# Nanobody mutations against flagellar protein FlbD

Target, bacterial flagellar protein FlbD: MIELTRIDDSKLMLNAELIKWLEGMPRTTTITLVTENKLMVKETVTEIVRKVVDYKRLVNIYQQESNLENQVTDAIDAIKE

Starting nanobody (numbered sequentially along the chain): QVQLAESGGGLVQAGGSLRLSCAASGRTSSIVYMGWFRQAPGKERDFVAGINLLDDYIYYADSVKGRFTITRDNYKNTLYLQMDSLKPEDTAVYYCKGMVYDSRTYLVDDVWGQGTLVTVSS

All structures and binding changes here are computed predictions, not measurements.

## Candidate 1

What does Tyr101Phe do in the nanobody's CDR3, where the tyrosine lies against target Ile7 and hydrogen-bonds to Asp8?

Result: Predicted binding is reduced, and the complex cannot be modelled reliably. Phenylalanine lacks only the hydroxyl, so that group probably matters.

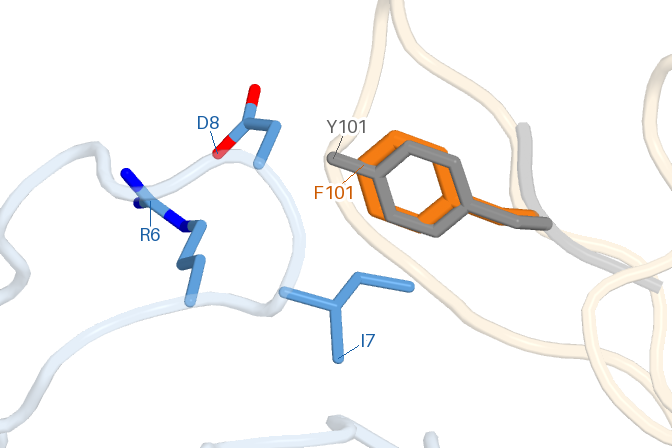
Tyr101Phe near Arg6, Ile7 and Asp8, with the old side chain gray, the new one orange and target residues blue. These views use one predicted model apiece and draw its polar contacts as dashes; the text goes by what most predictions agree on, which may be fewer bonds.

## Candidate 2

CDR3's Val108 touches target Met40 and forms a backbone hydrogen bond with Lys38. How does Val108Tyr fare?

Result: It underperforms the starting design in silico, with an uncertain pose. A rigid ring may crowd the paired backbones.

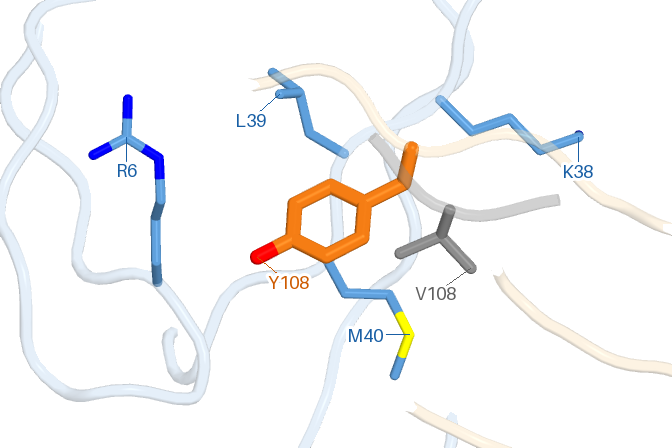
Val108Tyr beside target Lys38, Leu39 and Met40.

## Candidate 3

In CDR1, Tyr33 rests on target Met25. What follows from Tyr33Lys?

Result: Predicted binding is essentially unchanged. The ring seems dispensable, although the pose is too uncertain to show what lysine does.

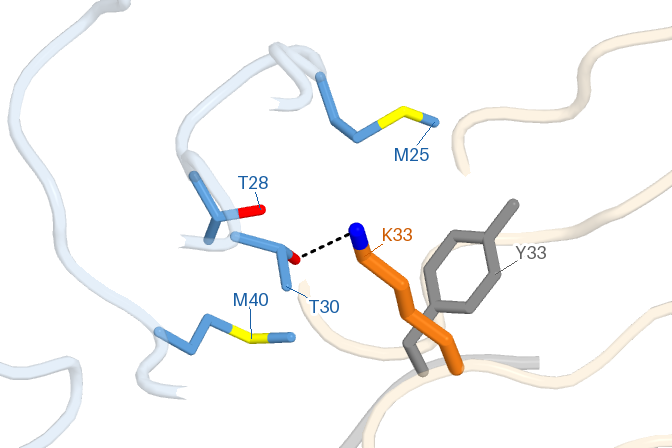
Tyr33Lys near target Met25, Thr28, Thr30 and Met40.

## Candidate 4

CDR2's Tyr57 covers target Pro26 and Arg27, while CDR3's Tyr106 leans on Arg6. What about Tyr57Gly + Tyr106His?

Result: The modelled interaction gets weaker, and no dependable pose emerges. Glycine has no side chain and histidine has less reach than tyrosine, so either could be responsible.

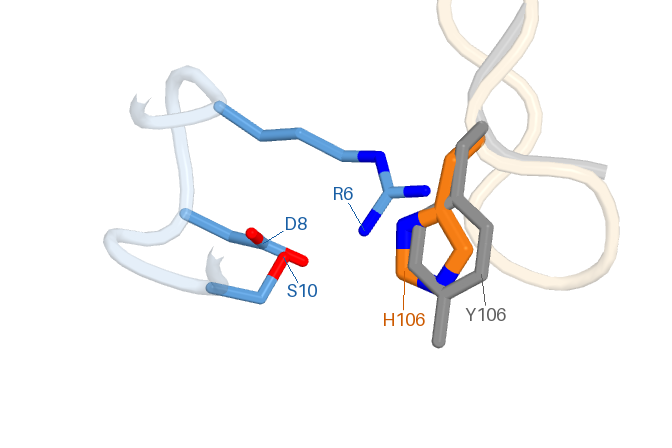
Tyr106His near target Arg6, Asp8 and Ser10.

## Candidate 5

Tyr33Ala + Ser103Arg changes the residue on target Met25 and a CDR3 serine with no consistent target contact. Does binding shift?

Result: The pair roughly matches the running best in silico. Its pose is unresolved, but position 33 again appears tolerant.

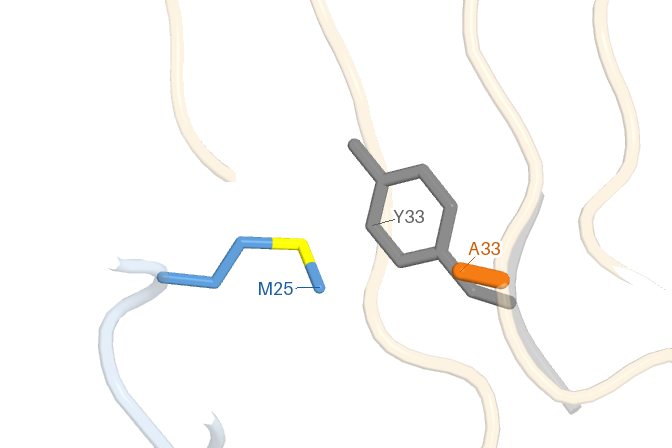
Tyr33Ala beside target Met25.

## Candidate 6

What happens with Tyr57Leu + Tyr101Arg, replacing the rings on target Pro26 and Arg27 and on Ile7 and Asp8?

Result: Predicted binding falls, without a trustworthy pose. Arginine could in principle pair with Asp8, but the loss of either flat ring may outweigh that.

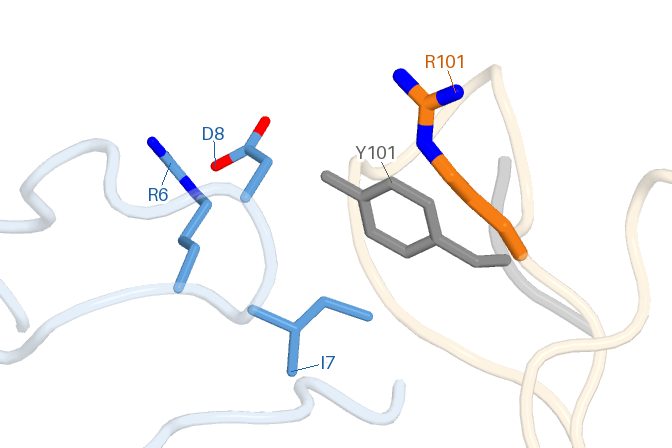
Tyr101Arg laid onto the earlier design's pose, near target Arg6, Ile7 and Asp8.

## Candidate 7

CDR1's Val32 touches target Ile7 and Met40, and CDR2's Asp55 forms a salt bridge with Arg27. How does Val32Phe + Asp55Pro compare?

Result: This candidate underperforms in silico, and its placement is unclear. Proline removes the charge and constrains the loop, while phenylalanine may be too bulky; their effects cannot be separated.

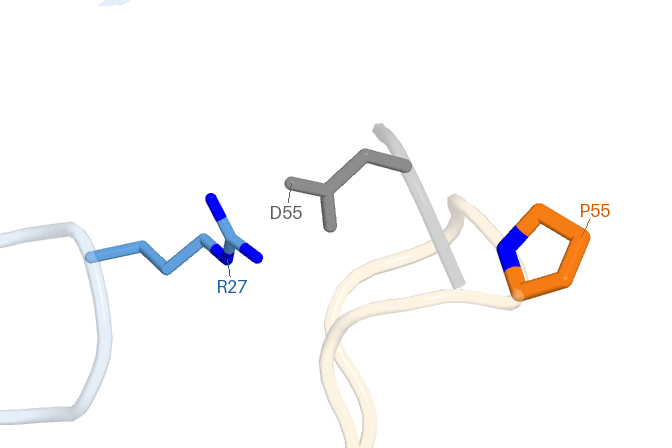
Asp55Pro laid onto the earlier design's pose, beside target Arg27.

## Candidate 8

CDR2's Tyr59 sits on target Pro26, and Val108 meets Lys38 and Met40. What does Tyr59Ile + Val108Gln do?

Result: Predicted binding holds about level. Ile59 still touches Pro26. Gln108 keeps the backbone bond, lies against Thr30, Lys38 and Met40, and hydrogen-bonds to Thr30, perhaps fitting because it is more flexible than tyrosine.

Elsewhere, nanobody Asn52 bonds to Pro26's backbone and Tyr101 reaches Met40, but Met99 leaves Thr30 and Tyr101 loses its Asp8 bond. These changes may cancel.

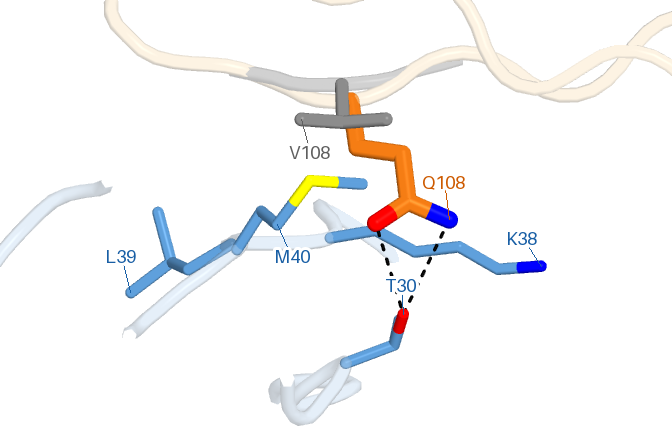
Val108Gln among target Thr30, Lys38, Leu39 and Met40.

## Candidate 9

What is the effect of Tyr106Ser alone, at the position resting on target Arg6?

Result: The modelled interaction weakens, and the pose is unreliable. Serine is probably too short to reach Arg6.

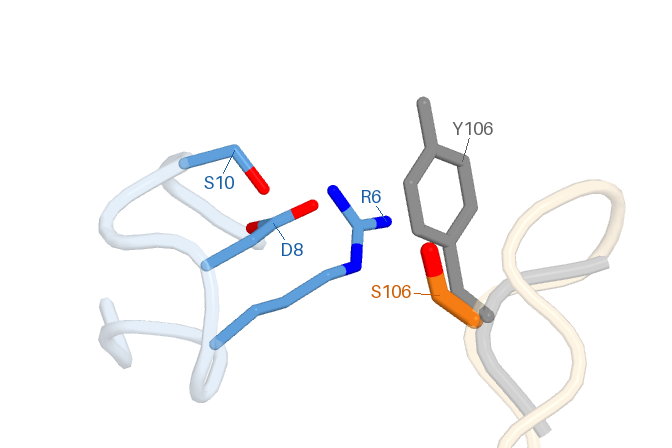
Tyr106Ser near target Arg6, Asp8 and Ser10.

## Candidate 10

Tyr59His + Tyr101Asp alters the contacts with target Pro26 and with Ile7 and Asp8. How does it fare?

Result: Predicted binding is reduced, with no clear pose. Asp101 may repel Asp8 and cover Ile7 poorly, though the more polar ring at 59 could also contribute.

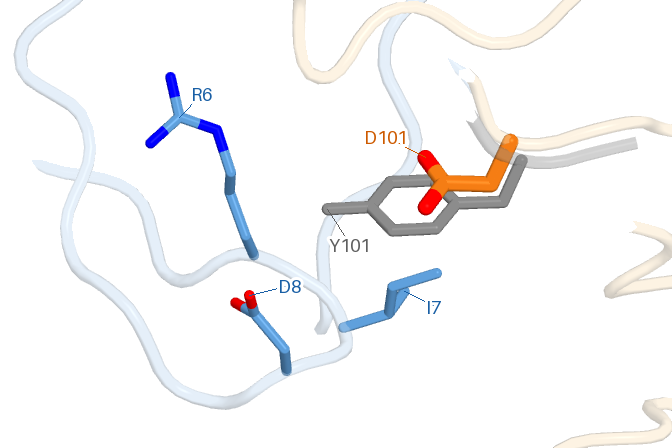
Tyr101Asp near target Arg6, Ile7 and Asp8.

## Candidate 11

CDR3's Leu107 lies against target Asn37. What changes with Leu107Glu?

Result: The computed interaction is about as strong as before. Glutamate keeps the contact and hydrogen-bonds to Asn37, while nanobody Val108 settles against Lys38. Tyr101 loses its Asp8 bond, so that bond can evidently be traded for other contacts.

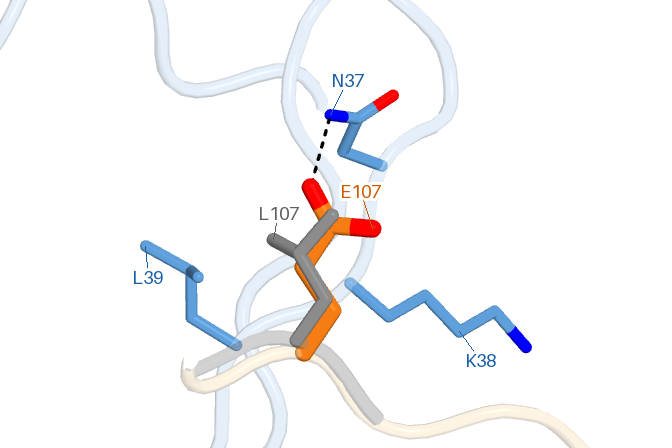
Leu107Glu beside target Asn37, Lys38 and Leu39.

## Candidate 12

How does Tyr33Val + Tyr106Gln perform, replacing the rings on target Met25 and Arg6?

Result: It ties with the running best in silico, which remains the starting design. Val33 touches Met25 and Met40, Gln106 stays on Arg6 and hydrogen-bonds to Ser10, and nanobody Leu107 gains Leu39. Position 106 may need reach more than a ring.

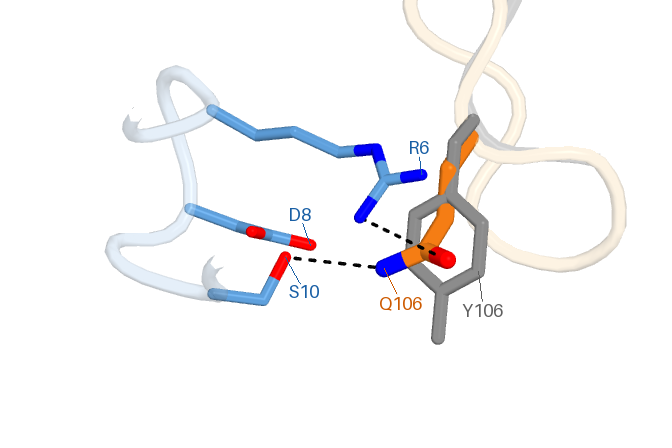
Tyr106Gln near target Arg6, Asp8 and Ser10.

## Candidate 13

What does Leu107Trp do at the contact with target Asn37?

Result: Predicted binding drops, and the pose is in doubt. The bulky indole may not fit where leucine and glutamate do.

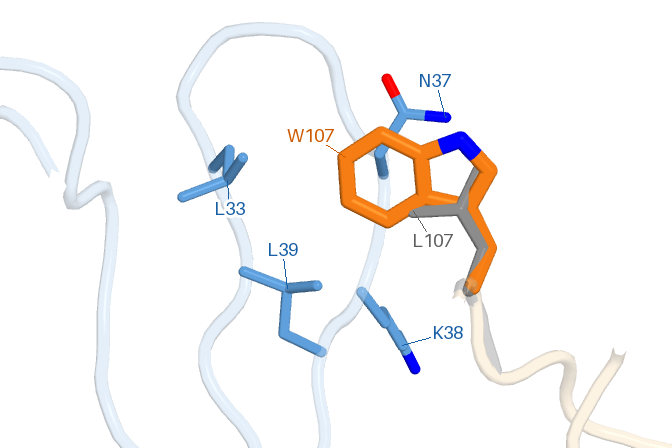
Leu107Trp near target Leu33, Asn37, Lys38 and Leu39.

## Candidate 14

Tyr59Phe + Ser103Arg changes the ring on target Pro26 and the serine without a consistent partner. What follows?

Result: The pair outperforms the starting design in silico and becomes the running best. Phe59 covers both Met25 and Pro26, whereas Arg103 only grazes Asp8. A nonpolar ring plausibly suits that hydrophobic patch, but neither mutation is tested alone.

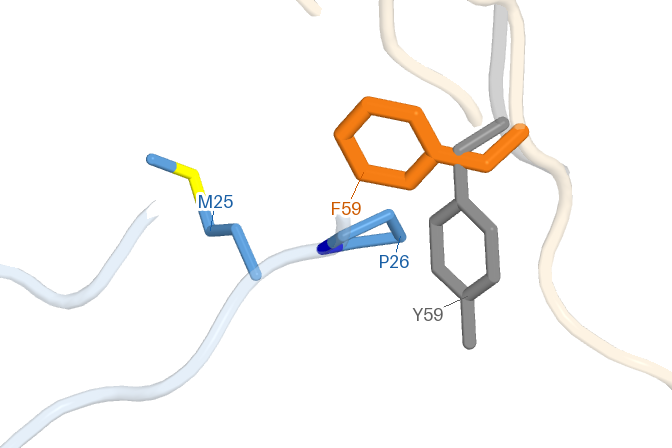
Tyr59Phe beside target Met25 and Pro26.

## Candidate 15

With Phe59 now on target Met25 and Pro26, what does Phe59Trp do?

Result: The modelled interaction gets stronger, so this mutation is carried forward. Trp59 touches the same two residues, and nanobody Tyr101 now also presses against Asp8. The broader ring probably buries more of the patch.

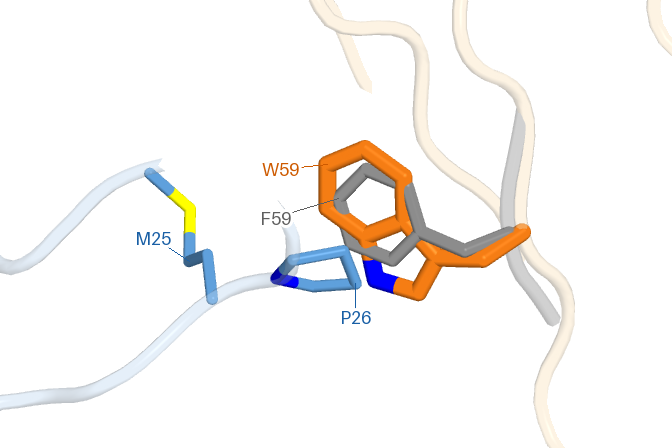
Phe59Trp beside target Met25 and Pro26.

## Candidate 16

CDR2's Asn52 only skims target Pro26, Arg27 and Thr28, and Tyr106 rests on Arg6. How does Asn52Trp + Tyr106Lys compare?

Result: Predicted binding is improved, and both mutations are kept. Trp52 contacts Ile7, Met25, Arg27, Thr28 and Met40, while nanobody Leu54 loses its contact with Ile7. Lys106 stays against Arg6 and forms a salt bridge with Asp8. Filling an underused space and pairing opposite charges could both help; their shares are unknown.

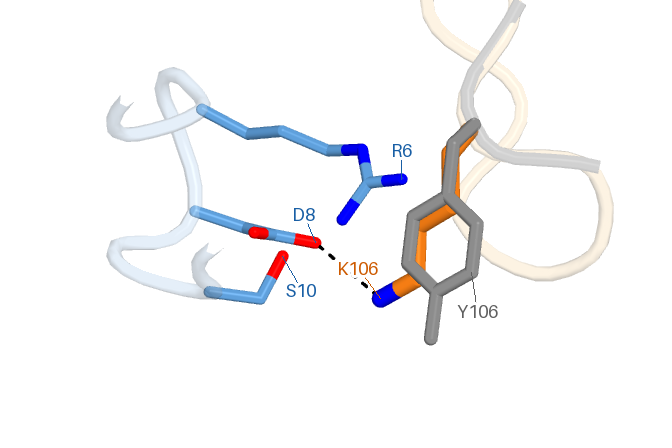
Tyr106Lys near target Arg6, Asp8 and Ser10.

## The final design

Candidate 16 is the overall best, carrying Asn52Trp + Tyr59Trp + Ser103Arg + Tyr106Lys. It far outperforms the starting design in silico, and its interface is modelled with confidence.

Final sequence: QVQLAESGGGLVQAGGSLRLSCAASGRTSSIVYMGWFRQAPGKERDFVAGIWLLDDYIWYADSVKGRFTITRDNYKNTLYLQMDSLKPEDTAVYYCKGMVYDRRTKLVDDVWGQGTLVTVSS

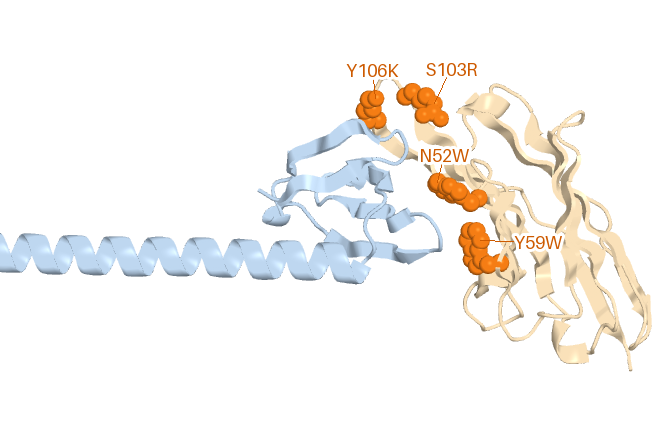
The final complex, with the target pale blue, the nanobody pale orange and side chains that differ from the start as orange spheres.

## What FlbD wants from a binder

The predictions favor broad aromatic cover of the target's nonpolar residues: nanobody Trp59 on Met25 and Pro26, and Trp52 across Ile7, Met25 and Met40. Only the gain at 59 is isolated by a single mutation. Val32 and Met99 add hydrophobic contact with Met40, and Tyr57 covers Pro26 and Arg27.

Around target Arg6, Ile7 and Asp8, the predictions favor tyrosine at nanobody position 101 and a long side chain with a polar tip, such as lysine, at 106. The best model also retains Asp55's salt bridge to target Arg27, and both Asp110's salt bridge and Val108's backbone bond to Lys38. Position 33 appears permissive, and Arg103 has no demonstrated role.

The predictions argue against large rings at 107 or 108, a very short side chain at 106, and replacing Tyr101. Mutations at 32, 55 and 57 also warrant caution, though they lower predicted binding only as members of pairs and are never tested alone.